# Pairing a minibinder with a PilZ domain

How do you hold on to a surface that is greasy in one place and charged right next door? Our site, on a PilZ domain from Chthonomonas, sets a leucine-rich loop beside strands that mix nonpolar, polar and charged side chains. A binder has to cover the nonpolar parts without stranding polar groups away from water.

Here is the target: MGKSRSTPTCFVERRASARLKLTFPVEIAFRETEDWTVTNGVEIGAGGLRFLYPHEIAPTTSMKVRFILPTPSGNASFQFRATVLRCQQLLTLTDTLFEIAAKFDISSIEEALRLEQTLIYQLTTTQ

And here is our starting minibinder, 75 residues long: MKYDIKKHVAIRKDNGSIFVIYELYSKGKFKKPIGFKKPIEKEFKSGKEAKEEMRKVAEEADKKLKEILEEEEKQ

The two are predicted to dock like this:
């Protein structure tokens, strides 16, 4: 039953398809404060997410992220610490906008599995 | 419901797409984003050409946004 090596490539492509193709709200907070800022999430996977932000965020910056994903039983909420990996200025028409890539710092195996299962569900239902 | 709308038009080079993102605000609070994506099928000759296509895509997205908001108001 030899699945070709391209099958993992197709799976990566499907994870990209299960990423919300457009936008979803991602709230971020930089300190231990309750000052959440809503951002435009543009990509999410089991290891992290990308969002758009009007300012630079230095790589290695730690923050909290939270977001909601739909499931068959309703909306599932997630909150994790995350670390910025990359900040890239986008070509824009009139404003300044950065794409921020951040990895999740998940210490709970249960939460990591819950996120992964939710994302797999999204992949299998978006056909 | 009426929204105050902030618009962004950007190219995600890694993705090869033009994005148009609308931030919908009500009573000064961000409520939700609405986004549109169009794949870039041809390389642009210049930054001017890229921005021209971005404006065209943004005009198309404006029409779709209007349809979405009009449908929502029928609720």
């Amino acid at each position: 039953m030899g699945k070709s090596r391209s099958t993992p490539t197709c799976f990566v492509e499907r994870r990209a398809s299960a990423r919300l193709k457009l936008t979803f709200p991602v709230e971020i907070a930089f300190r231990e404060t309750e000052d959440w800022t809503v951002t435009n999430g543009v990509e999410i996977g089991a290891g992290g997410l990308r969002f758009l932000y009007p300012h630079e965020i230095a790589p290695t910056t730690s923050m909290k992220v939270r977001f909601i994903l739909p499931t068959p039983s309703g909306n599932a909420s997630f909150q994790f610490r995350a670390t910025v990996l990359r900040c890239q200025q986008l070509l824009t028409l009139t404003d300044t906008l950065f794409e921020i890539a951040a990895k999740f710092d998940i210490s709970s195996i249960e939460e990591a599995l819950r996120l992964e299962q939710t994302l797999i569900y999204q992949l299998t239902t978006t056909q | 419901m009426k929204y105050d709308i902030k618009k962004h038009v950007a190219i995600r080079k890694d993705n090869g797409s033009i994005f148009v993102i609308y931030e919908l605000y009500s009573k000064g609070k961000f409520k939700k984003p609405i986004g549109f994506k169009k794949p870039i099928e041809k390389e642009f000759k210049s930054g001017k050409e890229a921005k021209e296509e971005m404006r065209k895509v943004a005009e198309e997205a404006d029409k779709k946004l209007k349809e979405i908001l009009e449908e929502e108001e029928k609720q």

Every structure and outcome here is a computed prediction, untested by experiment. Each step edits the best design so far, the incumbent. Residues belong to the binder unless I assign them to the target.

## The three strands and the loop

We begin on the third strand with K37D. The lysine only grazes target K21 and L22. Against the starting design, K37D likely wins on binding, and it becomes the incumbent. The aspartate forms a salt bridge with target K21, so the gain plausibly comes from turning a like charge into an opposite one. Elsewhere, D14 pairs with target R86.

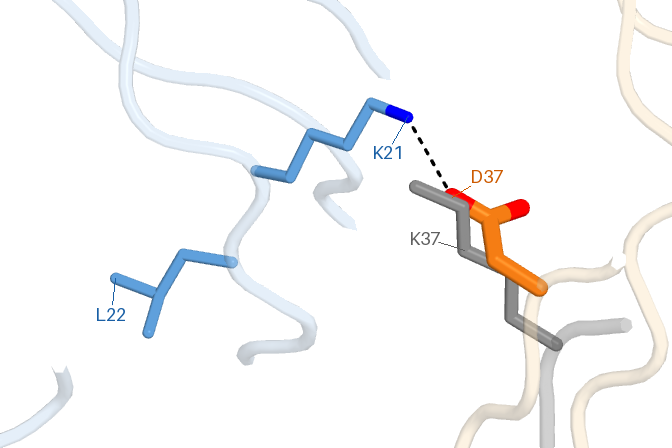
K37D beside target K21 and L22, with the old side chain gray, the new one orange and target residues blue. Here and below, any dashes link polar atoms that lie close in one sampled model; the description keeps to bonds found in a majority of the models.

Next come I11L and F19L together. I11, on the first strand, meets target L91 through both side chain and backbone; F19, on the second, rests against target V42 and L52. The likely effect is that binding gets stronger, and we keep both. L11 preserves its contacts, while L19 retains only target V42. The contacts don't explain the gain, and neither edit can claim it alone.

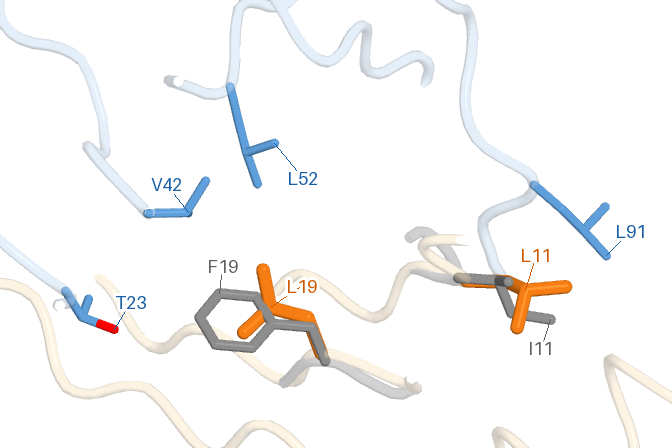
F19L and I11L with target T23, V42, L52 and L91.

F30W enlarges a third-strand ring that lies against target P25 and V38. Binding is expected to stay level with the incumbent, so F30 remains. Tryptophan covers the same residues, and its extra bulk apparently adds little.

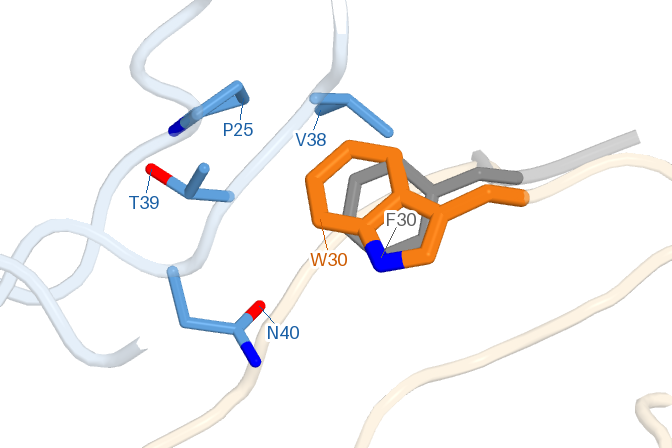
F30W with target P25, V38, T39 and N40.

D14T alters a loop aspartate that now only brushes target R50 and Q88. It has no clear effect on predicted binding, and D14 stays. Threonine is similarly peripheral, skimming those two and target E99.

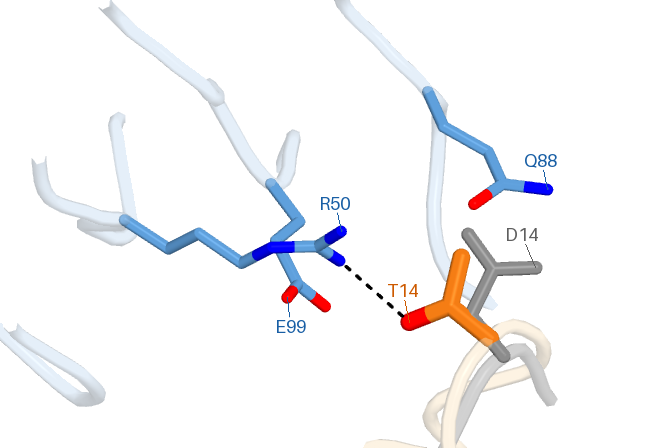
D14T near target R50, Q88 and E99.

## The first strand

Now take K7P with R12L. K7 hardly reaches target D95, while R12 lies on target V42 and forms a salt bridge with target E99, close to the like charge of target R50. Against the incumbent, the pair likely loses heavily on binding, and we drop it. Neither new residue holds a steady contact, the binder shifts, H8 leaves target D95 and L97, and V9 loses its backbone hydrogen bond to target L93. Proline may distort the strand, or the lost salt bridge may matter; this step cannot separate them.

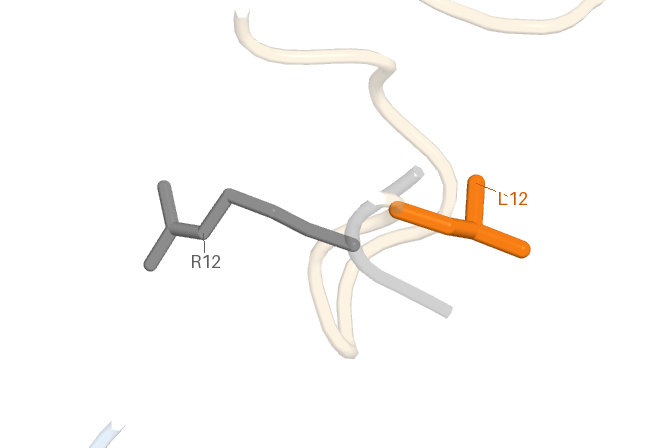
R12L, with the old binder laid onto the new pose and no target residue close enough to draw.

V9R replaces the valine that nestles against target L93 and pairs with its backbone. The likely effect is that binding gets far weaker, so V9 stays. The variant has no reliable placement on the target, but a long, charged side chain presumably suits this leucine-rich loop poorly.

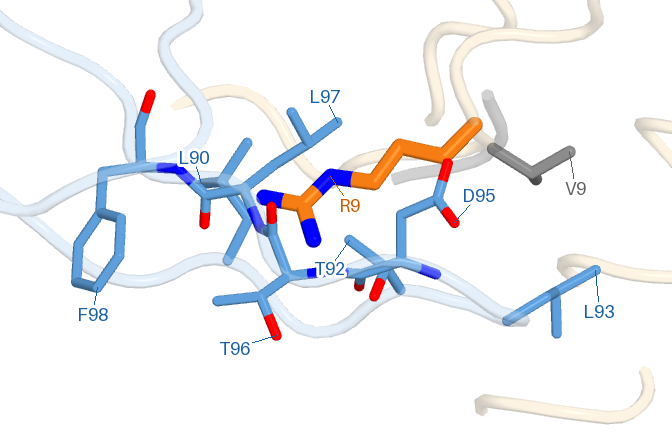
V9R laid onto the earlier pose, near target L90, T92, L93, D95 and L97.

## The second strand and its surroundings

I21Q and F30Q put amides where second-strand I21 touches target N40 and F30 covers target P25 and V38. Binding is expected to decrease sharply, and the incumbent stands. Both glutamines hydrogen-bond to target N40, but the ring's contacts disappear and L19 leaves target V42. The new bonds seem a poor trade for nonpolar packing.

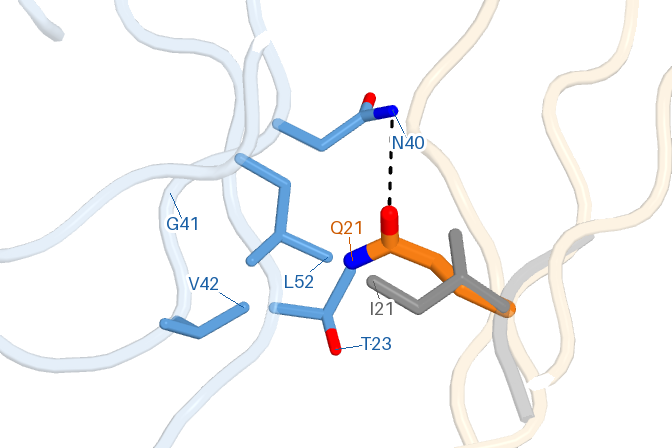
I21Q among target T23, N40, V42 and L52.

Next we combine N15R and P33D. N15, in the loop, skirts target K21, E43 and R50; P33, on the third strand, sits against target F24 and P25. The pair improves predicted binding, and both edits join the incumbent. R15 forms a salt bridge with target E43, though it also approaches positive target R19 and R50, while D33 keeps proline's contacts. The bridge may help, but either edit could be responsible.

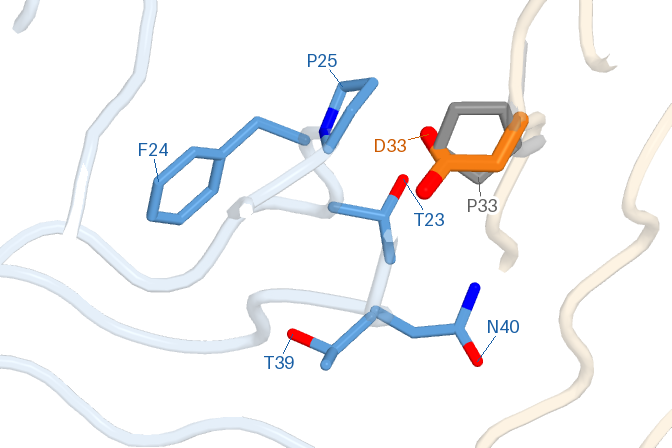
P33D with target T23, F24, P25 and N40.

I21N changes the isoleucine, now lying against target T23 and N40. Against the incumbent, it likely loses on binding by a wide margin and is set aside. Asparagine hydrogen-bonds to target T23, but L19 slips off target V42 and D33 off target P25. Position 21 appears to need a nonpolar side chain despite its polar neighbours.

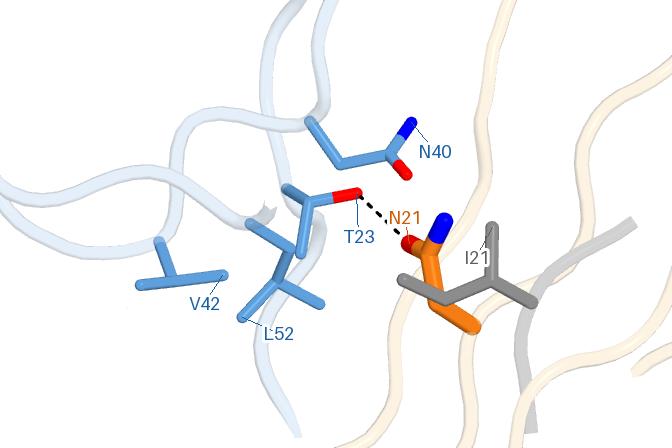
I21N with target T23, N40, V42 and L52.

Consider L11Y with D33L. L11 holds target L91, and D33 touches target F24 and P25. The likely effect is that binding gets neither stronger nor weaker, so we keep neither. Tyrosine preserves the packing and backbone bond with target L91, which may explain its tolerance, and L33 adds target N40 without evident benefit.

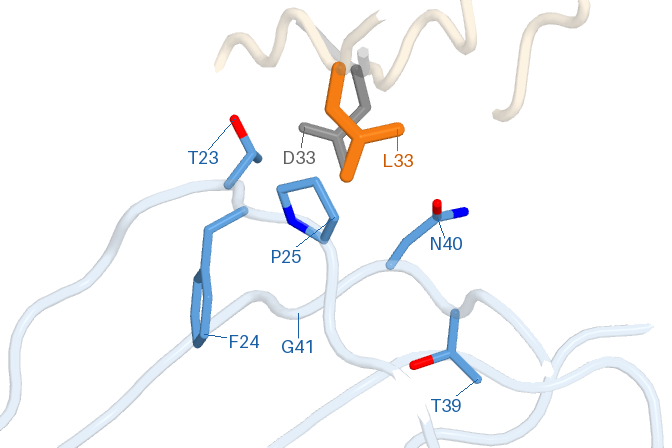
D33L with target T23, F24, P25 and N40.

L11M and I21Q edit the residues facing target L91 and target T23 and N40, respectively. Binding is expected to fall far below the incumbent's, and both are dropped. Those contacts survive, but the binder shifts and D33 leaves target F24 and P25. Earlier steps cast suspicion on the glutamine, although it isn't isolated here.

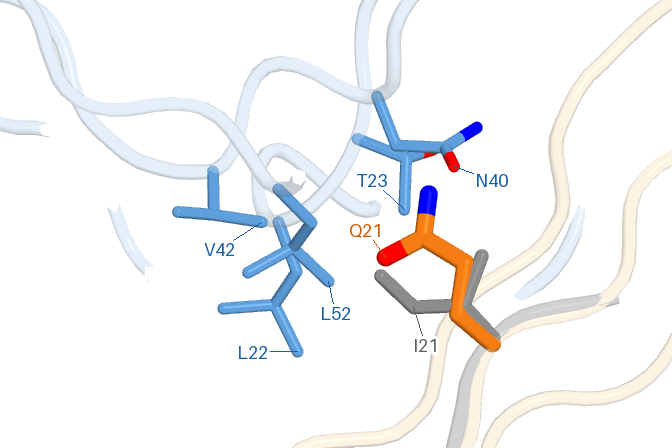
I21Q near target L22, T23, N40, V42 and L52, with the old binder laid onto the new pose.

E23P replaces a second-strand glutamate that touches and hydrogen-bonds to target N40. It greatly weakens predicted binding, so E23 remains. No dependable bound arrangement emerges. Proline lacks a backbone amide hydrogen and constrains the chain, so the damage may extend to the strand itself.

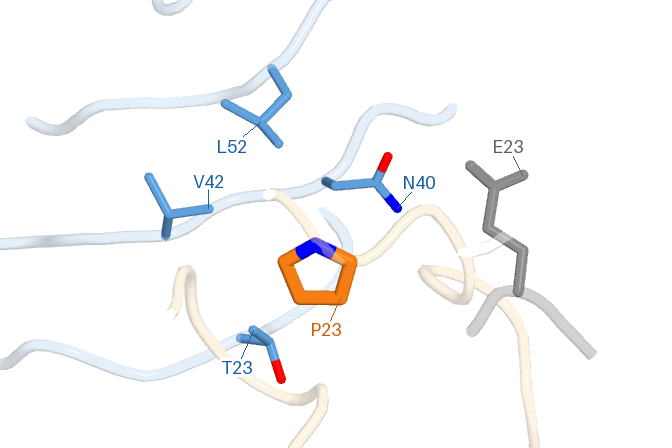
E23P laid onto the earlier pose, near target T23, N40, V42 and L52.

Now R12L comes with D33L. R12 touches target V42 and bridges to target E43 and E99; D33 meets target F24 and P25. Against the incumbent, the pair likely ties on binding and is not adopted. L12 contacts target V42 and L90, L33 adds target T23 and N40, and R15 trades its salt bridge for hydrogen bonds. New contacts may offset the lost bridges. That points toward K7P in the earlier loss, although the surrounding design has changed.

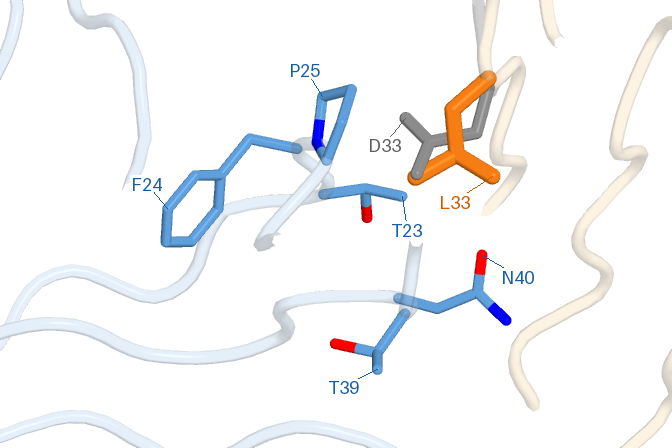
D33L beside target T23, F24, P25, T39 and N40.

Then we take I21Q alone, at the isoleucine resting on target T23 and N40. The likely effect is that binding gets much weaker, and I21 stays. Glutamine reaches the same partners, while D33 loses target F24. This edit suffices for a large loss, perhaps because shielding an amide from water is costly.

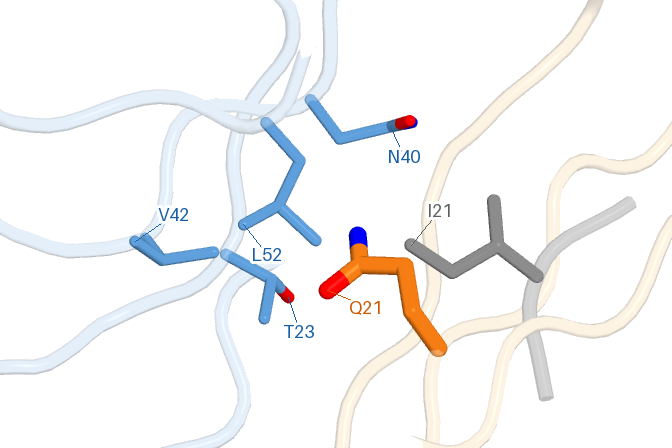
I21Q with target T23, N40, V42 and L52.

D33L alone replaces the aspartate against target F24 and P25. Binding is expected to stay level, so the incumbent holds. Leucine again adds target T23 and N40, a reminder that more contacts need not mean a better design.

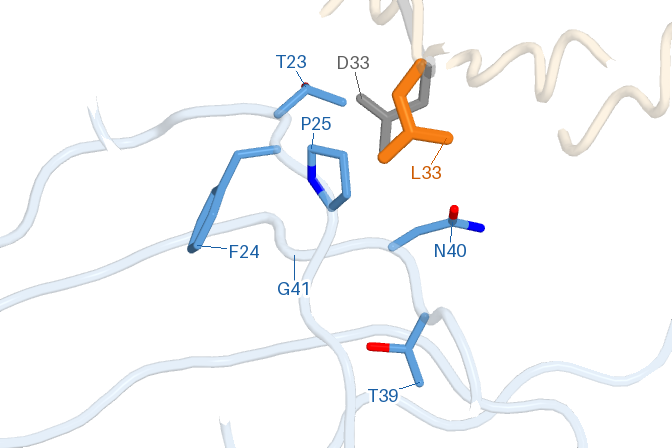
D33L among target T23, F24, P25, T39, N40 and G41.

## The loop and the helix

R15D reverses a loop charge that pairs with target E43 but sits near target R19 and R50. It improves predicted binding and enters the incumbent. Aspartate lies against target K21 and forms a salt bridge with it, although target E43 is now a like-charged neighbour. Either charge finds a partner here, but this mostly positive patch plausibly prefers an acid.

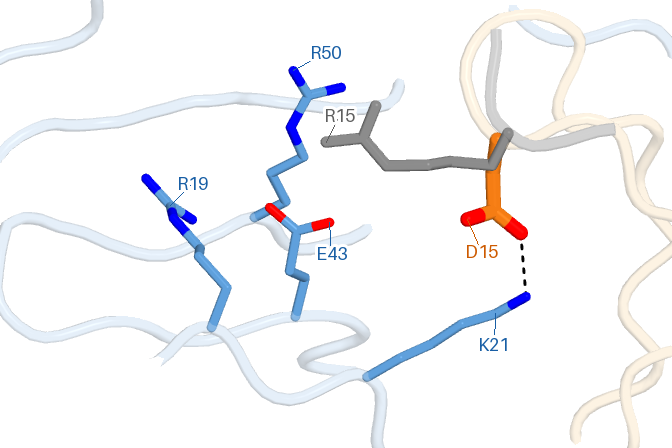
R15D with target R19, K21, E43 and R50.

M54I edits a helix methionine that spans target L91, T92 and L93. Against the incumbent, it likely loses badly on binding, and M54 stays. Isoleucine misses target T92, and V9 loses both its packing and its backbone bond with target L93. A shorter, branched side chain may seat this loop less well than flexible methionine does.

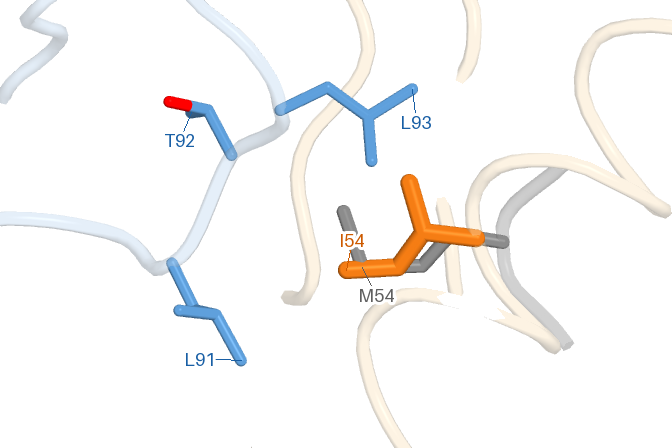
M54I against target L91, T92 and L93.

## The whole interface

The best design overall carries I11L, N15D, F19L, P33D and K37D. It is predicted to bind far better than the start, with a confidently modelled interface.

Its sequence is: MKYDIKKHVALRKDDGSILVIYELYSKGKFKKDIGFDKPIEKEFKSGKEAKEEMRKVAEEADKKLKEILEEEEKQ

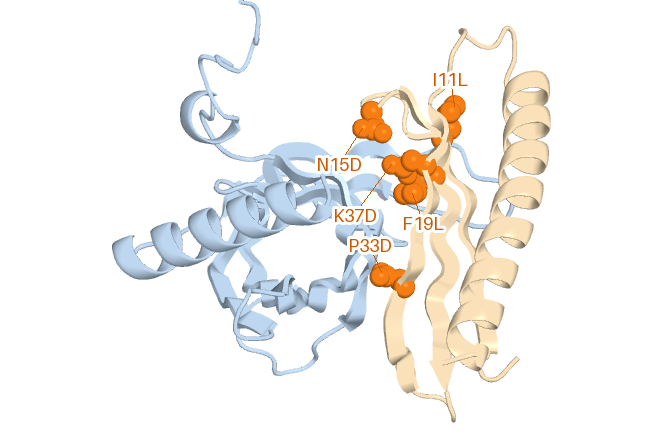
The final complex, with the target pale blue, the binder pale orange and side chains that differ from the start as orange spheres.

So what does this target want? At its leucine-rich loop, the predictions favor backbone pairing from binder positions 9 and 11, with compact valine at 9, leucine or a similarly accommodating residue at 11, and methionine at 54. Across its strands, they favor nonpolar isoleucine at 21, accompanied by leucine at 19 and an aromatic ring at 30. Near target K21, they favor acids at 15 and 37.

Positions 14 and 33 tolerate the alternatives that tied, and 12 accepts leucine at least alongside D33L. The predictions argue against arginine at 9, an amide at 21, isoleucine at 54, and proline at 23 or, less certainly, at 7.